# Editing a nanobody against a bacterial aldolase

The target was 2,4-dihydroxyhept-2-ene-1,7-dioic acid aldolase from Alphaproteobacteria.

Target sequence: MPASRAVVPTASASRYLQQLCKHWGHKFEVSFDPTAGKVALPSGPVELAASDTVLEVTCRIEGEGDLPRMQQVVADHLNRFAHREGELQFDWQPLA

Starting nanobody (VHH), numbered sequentially along the chain: QVQLQESGGGLVQAGGSLRLSCAASGSTDNIRAMGWYRQAPGKEREFVAGINSVGITFYADSVKGRFTISRDNAKNTVYLQMNSLKPEDTAVYYCAVTEDFILEDGLRNPSNMDYWGQGTQVTVSS

All structures and binding effects described here, however plausible, were computed rather than measured.

## Step 1: Asn52 to Asp, Phe101 to Tyr, Leu103 to Met

Where Asn52 to Asp, Phe101 to Tyr and Leu103 to Met were made together, the binder's predicted affinity fell steeply. The starting design remained the parent sequence, the best so far and the base for further edits.

In the parent, Asn52 of CDR2 had only grazed target Thr35. In CDR3, Phe101 had packed against target Ala36, Gly37, Lys38 and Glu47, and Leu103 against target Ser31, Phe32, Asp33 and Ala36. The variant could not be placed reliably on the target, and no single edit could be blamed.

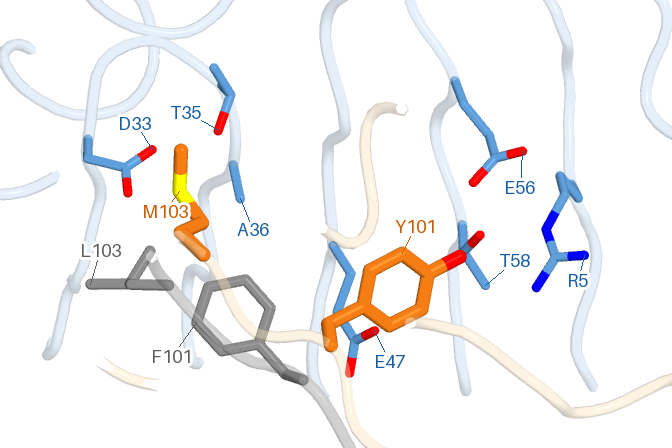
Phe101 to Tyr and Leu103 to Met, laid onto the parent's pose, with old side chains gray, new ones orange and target residues, including Asp33, Ala36 and Glu47, blue. These views use one predicted model apiece and draw its polar contacts as dashes; the text counts only contacts that most of the models share.

## Step 2: Asp29 to Asn, Phe58 to His, Leu103 to Met

With Asp29 to Asn, Phe58 to His and Leu103 to Met in place, the binder was predicted to underperform the parent sequence, which was retained.

Asn29 in CDR1 picked up a faint contact with target Arg5, while His58 in CDR2 lost phenylalanine's faint contact with target Thr35. Met103 still met target Phe32 and Ala36 but no longer Ser31 or Asp33. Binder Glu104 lost its backbone hydrogen bond to target Asp33, although binder Phe101 gained packing with target Leu48. Flexible methionine may have braced CDR3 less well than branched leucine, but it was not tested alone.

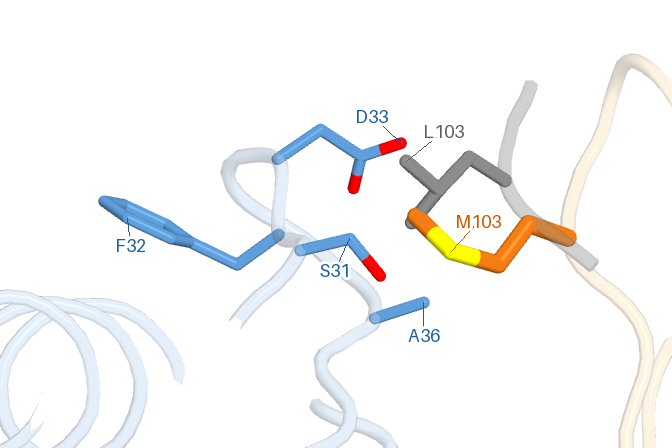
Leu103 to Met beside target Ser31, Phe32, Asp33 and Ala36.

## Step 3: Ile102 to Thr

Against the parent sequence, the Ile102 to Thr variant lost heavily on predicted affinity and was discarded.

Ile102 had merely brushed target Ala36, so its contacts did not explain why the variant lacked a credible binding position. It sat between Phe101 and Leu103 in CDR3, and its hydrophobic side chain may have supported the loop's shape in a way that smaller, polar threonine could not.

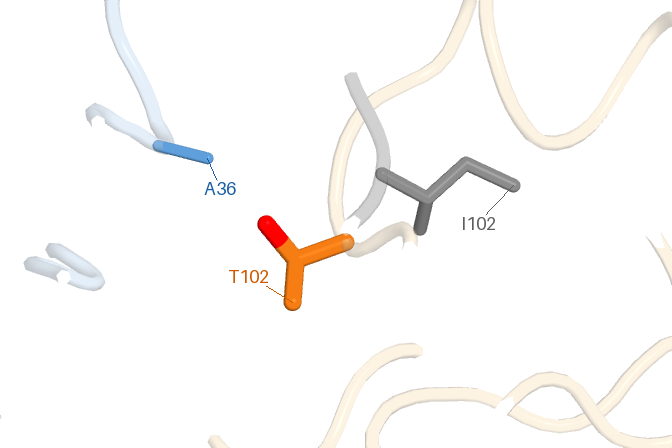
Ile102 to Thr, laid onto the parent's pose near target Ala36.

## Step 4: Val54 to Ala

Where Val54 to Ala was made, the binder's computed affinity was roughly preserved, and the parent sequence stayed as it was.

This CDR2 valine had rested against target Ala49, Ser51 and Glu56, whereas alanine reached only Ala49. Binder Ser53 lost its hydrogen bond to target Glu56, and binder Ile56 its packing with target Ser51. Binder Arg32 now lay near the like charge of target Lys38 instead of Arg60. The lost contacts apparently contributed little in this background.

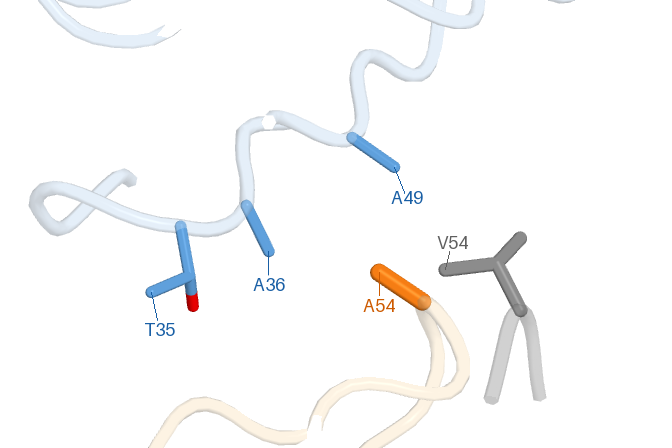
Val54 to Ala near target Thr35, Ala36 and Ala49, with the parent laid onto the new pose.

## Step 5: Asp29 to Glu, Ser53 to Arg, Ile56 to Leu

With Asp29 to Glu, Ser53 to Arg and Ile56 to Leu in place, the binder outperformed the parent sequence in the predictions. All three edits were carried forward.

In CDR2, Ser53 had hydrogen-bonded to target Glu56. Arg53 formed a salt bridge with that carboxylate, despite lying near positively charged target Arg5. Leu56 kept the packing with target Thr35 but lost Ser51, and neither acid at binder position 29 made a steady contact. The salt bridge was the likeliest source of the gain, though no variant isolated it.

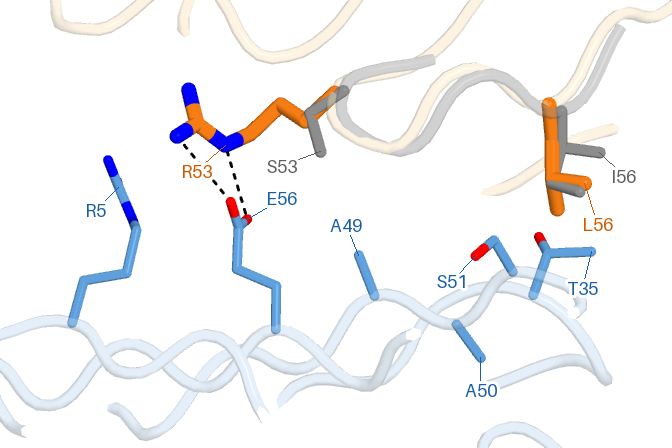
Ile56 to Leu and Ser53 to Arg among target residues including Arg5, Thr35, Ser51 and Glu56.

## Step 6: Leu103 to Gly

Against the parent sequence, the Leu103 to Gly variant lost by a wide margin on modelled affinity, so leucine stayed.

Leu103 had covered target Phe32, Asp33 and Ala36, and without it no dependable complex emerged. Glycine removes the side chain and also frees the backbone. This single edit therefore suggested that the interface relied on leucine's nonpolar bulk, on a well-ordered CDR3, or on both.

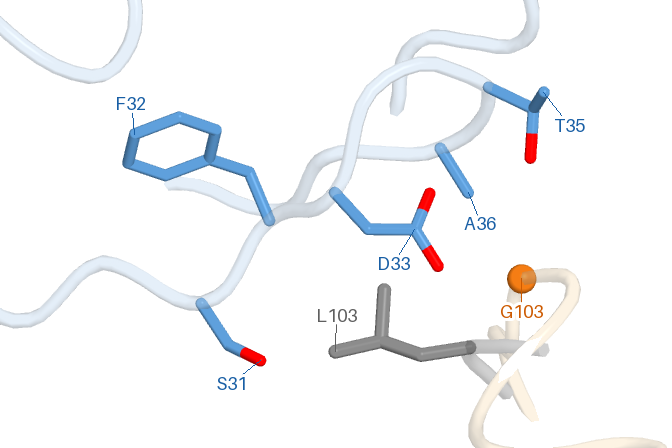
Leu103 to Gly beside target Ser31, Phe32, Asp33, Thr35 and Ala36.

## Step 7: Arg32 to Tyr, Arg53 to Lys, Phe101 to His

Where Arg32 to Tyr, Arg53 to Lys and Phe101 to His were combined, the binder's expected affinity dropped sharply. None was kept.

Arg32 in CDR1 had formed a salt bridge with target Glu47, and binder Arg53 another with target Glu56. Phe101 had lain across target Ser31, Ala36, Gly37, Lys38 and Glu47. Tyrosine removed a positive charge, lysine shortened the reach of another, and histidine offered a smaller, more polar ring. Any of these could have contributed, and the variant's placement was too uncertain to show new contacts.

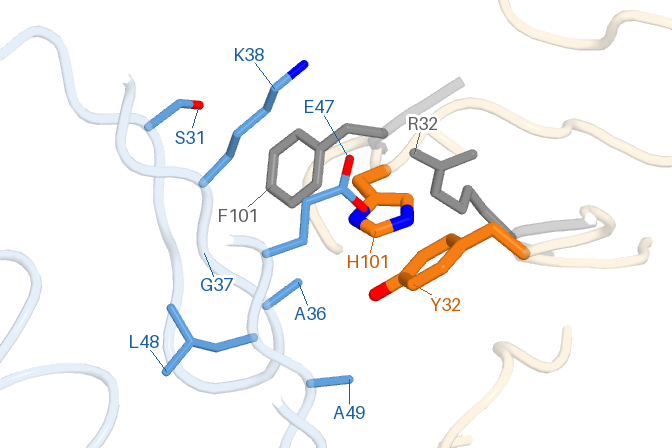
Phe101 to His and Arg32 to Tyr, laid onto the parent's pose near target Ala36, Gly37, Lys38 and Glu47.

## Step 8: Leu56 to Ile, Ile102 to Met, Leu103 to Ser

With Leu56 to Ile, Ile102 to Met and Leu103 to Ser in place, the binder was predicted to fall far short of the parent sequence and was set aside.

No trustworthy pose remained. Previously, Leu56 had met target Thr35, Ile102 had skimmed target Ala36, and Leu103 had pressed against target Phe32, Asp33 and Ala36. Small, polar serine was a natural suspect given step 6, but step 3 had shown that binder position 102 was sensitive too.

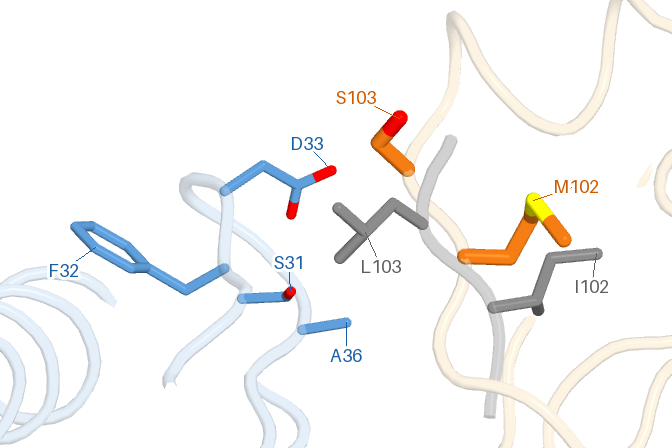
Leu103 to Ser and Ile102 to Met beside target Ser31, Phe32, Asp33 and Ala36.

## Step 9: Leu56 to Ile

Against the parent sequence, the Leu56 to Ile variant roughly tied on predicted affinity, and leucine was retained.

Isoleucine kept the contact with target Thr35 and restored the one with Ser51, to no clear benefit. Since the two isomers seemed interchangeable here, the gain in step 5 and the loss in step 8 probably came from the accompanying edits.

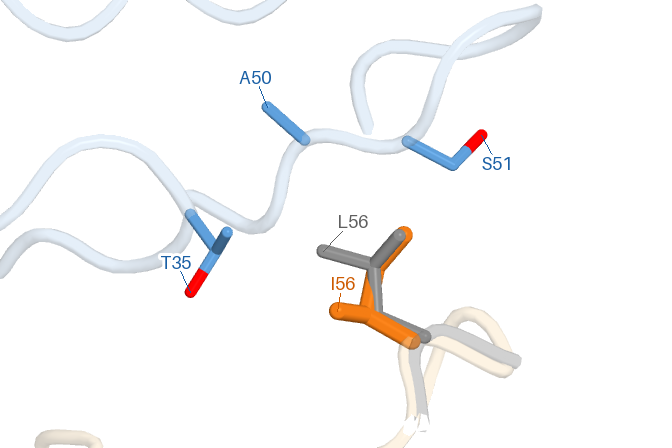
Leu56 to Ile beside target Thr35, Ala50 and Ser51.

## Step 10: Arg53 to Lys, Phe101 to Tyr, Leu103 to Arg

Where Arg53 to Lys, Phe101 to Tyr and Leu103 to Arg were made, the binder's computed affinity plunged, leaving the parent sequence unchanged.

The edits affected the salt bridge to target Glu56 and the CDR3 packing around target Ala36, and no convincing bound arrangement was found. Arginine put a charge where leucine had met target Phe32, while tyrosine added a hydroxyl that may have been costly to bury. Lys53 and Tyr101 appeared only in combinations, so their individual effects stayed unknown.

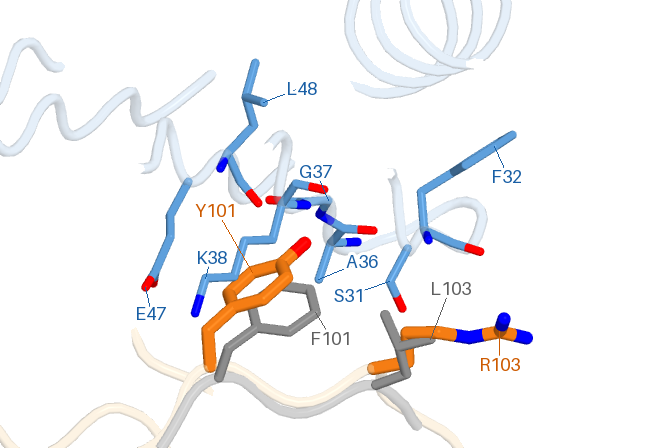
Phe101 to Tyr and Leu103 to Arg, laid onto the parent's pose near target Phe32, Ala36, Lys38 and Glu47.

## Step 11: Asn52 to Arg

With Asn52 to Arg in place, the binder was predicted to outperform the parent sequence and became the new parent.

Asparagine had lightly touched target Thr35. The longer arginine also reached target Asp33 and Ala36, but all these contacts were marginal, and binder Val54 lost packing with target Ala50. The contacts alone did not explain the gain. Attraction between the new positive charge and target Asp33 was a plausible cause, since charges interact even without close pairing.

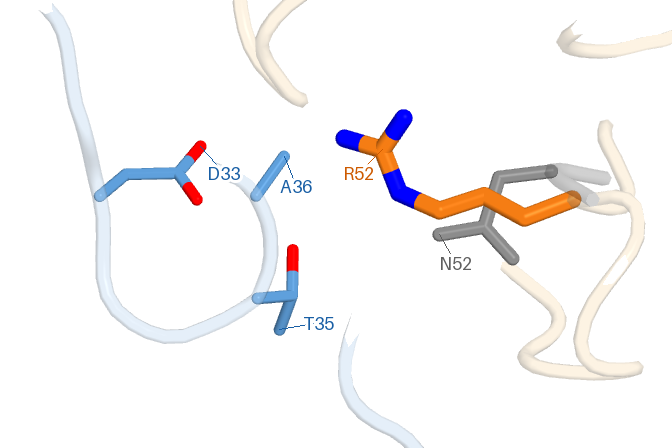
Asn52 to Arg beside target Asp33, Thr35 and Ala36.

## Step 12: Arg32 to Asp

Against the parent sequence, the Arg32 to Asp variant lost on modelled affinity and was dropped.

Binder Arg32 had paired with target Glu47 while lying near the like charge of target Arg60. Aspartate gave up that salt bridge and placed a negative charge close to target Glu56. The result suggested that the acidic residues of these target strands favored a positive partner, even with an arginine nearby.

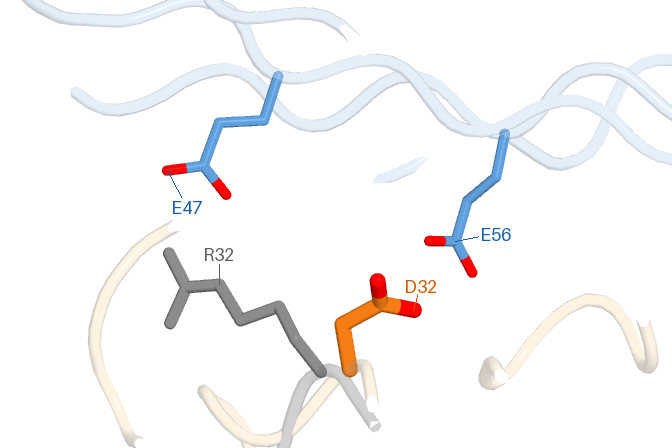
Arg32 to Asp beside target Glu47 and Glu56.

## Step 13: Val54 to Phe

Where Val54 to Phe was made, the binder's predicted affinity fell a long way, so valine was kept.

The binder's valine had nestled against target Ala49, Ser51, Val54 and Glu56. Phenylalanine retained only Glu56 among these and reached target Val7 instead. Together with the tolerance of alanine in step 4, this implied a size limit: a small side chain fitted against the strands, whereas a large ring probably could not.

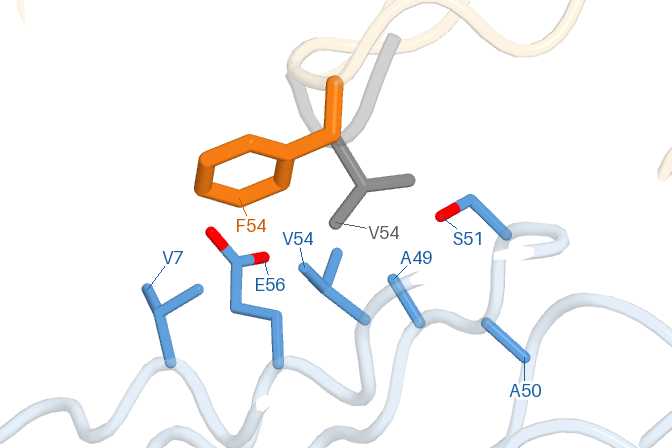
Binder Val54 to Phe among target Val7, Ala49, Ala50, Ser51, Val54 and Glu56.

## Step 14: Leu103 to His

With Leu103 to His in place, the binder greatly underperformed the parent sequence in the predictions, and the edit was rejected.

Leucine's packing with target Phe32, Asp33 and Ala36 gave way to an unresolved pose. Histidine has comparable bulk but is flat and polar, so size alone seemed insufficient. Every replacement tried here was consistent with a preference for leucine's branched, nonpolar shape.

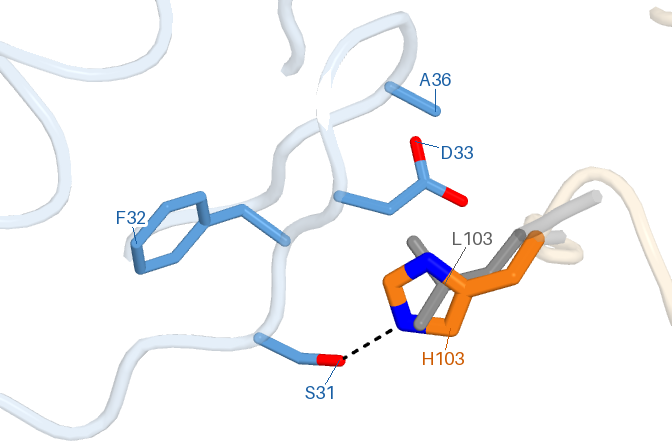
Leu103 to His beside target Ser31, Phe32, Asp33 and Ala36.

## Step 15: Asn30 to Ser

Against the parent sequence, the Asn30 to Ser variant came out about level on computed affinity and was not adopted.

Asn30 in CDR1 had hydrogen-bonded to target Arg60, while the shorter serine made no lasting contact. That bond was apparently worth little, as is common where water can satisfy both partners.

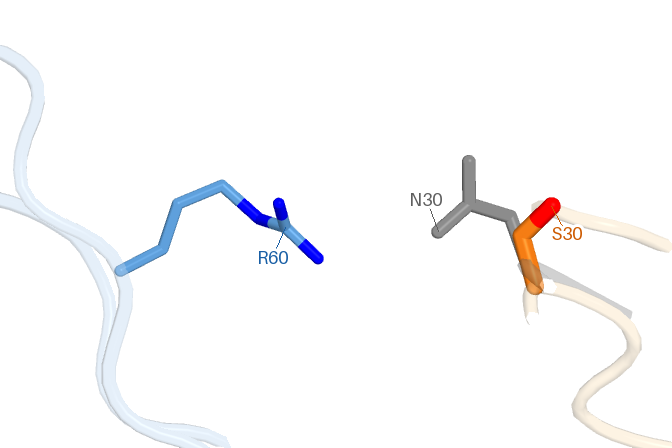
Asn30 to Ser near target Arg60.

## Step 16: Leu56 to Tyr

Where Leu56 to Tyr was made, the binder's predicted affinity climbed, and the edit was kept.

Leucine had packed against target Thr35, and tyrosine added target Ser51. Isoleucine had done the same without benefit in step 9, so that contact was unlikely to be the whole explanation. Binder Arg52, however, now formed a salt bridge with target Asp33 and packed against target Thr35 and Ala36. The broad aromatic ring may have helped settle this nearby arginine onto the target.

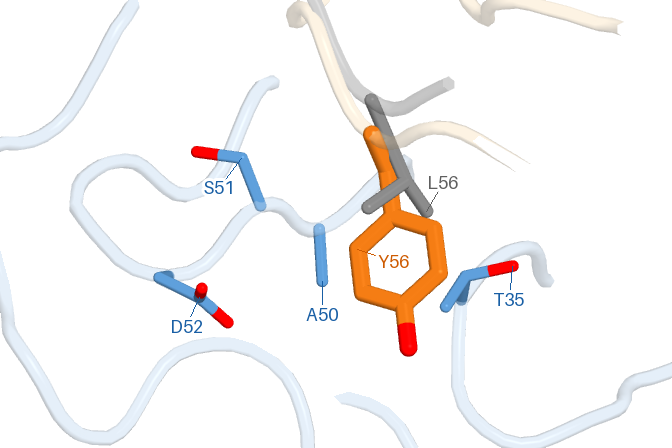
Leu56 to Tyr beside target Thr35, Ala50, Ser51 and Asp52.

## The final design and what the target favored

The best design came from step 16 and was predicted to bind far better than the start. Its net edits were Asp29 to Glu, Asn52 to Arg, Ser53 to Arg and Ile56 to Tyr, and its interface was modelled with confidence.

Final sequence: QVQLQESGGGLVQAGGSLRLSCAASGSTENIRAMGWYRQAPGKEREFVAGIRRVGYTFYADSVKGRFTISRDNAKNTVYLQMNSLKPEDTAVYYCAVTEDFILEDGLRNPSNMDYWGQGTQVTVSS

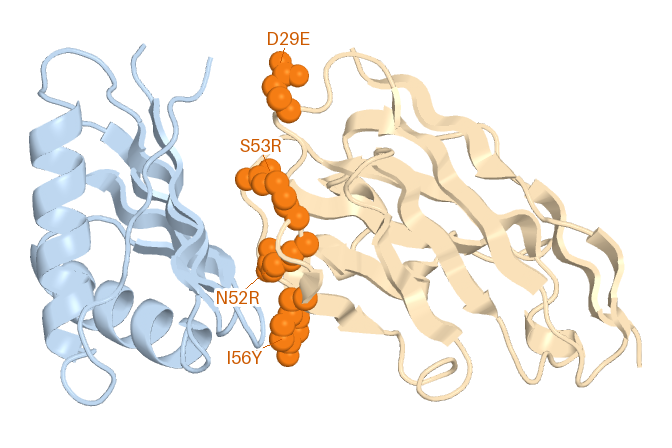
The whole final complex, with the target pale blue, the binder pale orange and side chains that differ from the start as orange spheres.

The predictions favored a hydrophobic CDR3 against the target surface around Ala36. Leucine at binder position 103 had the strongest support, and Ile102 mattered despite scant contact. Binder Phe101 packed broadly, though it was never edited alone, and binder Glu104 made a backbone hydrogen bond to target Asp33 despite their like charges.

Around this core, the predictions favored arginines facing acidic residues: binder Arg32 with target Glu47, binder Arg52 with target Asp33, and binder Arg53 with target Glu56. In CDR2 they also favored a small side chain at position 54 and tyrosine at position 56, whereas the hydrogen bond from binder Asn30 seemed dispensable. The binder changes they disfavored were glycine or polar residues at 103, threonine at 102, a bulky ring at 54 and a negative charge at 32.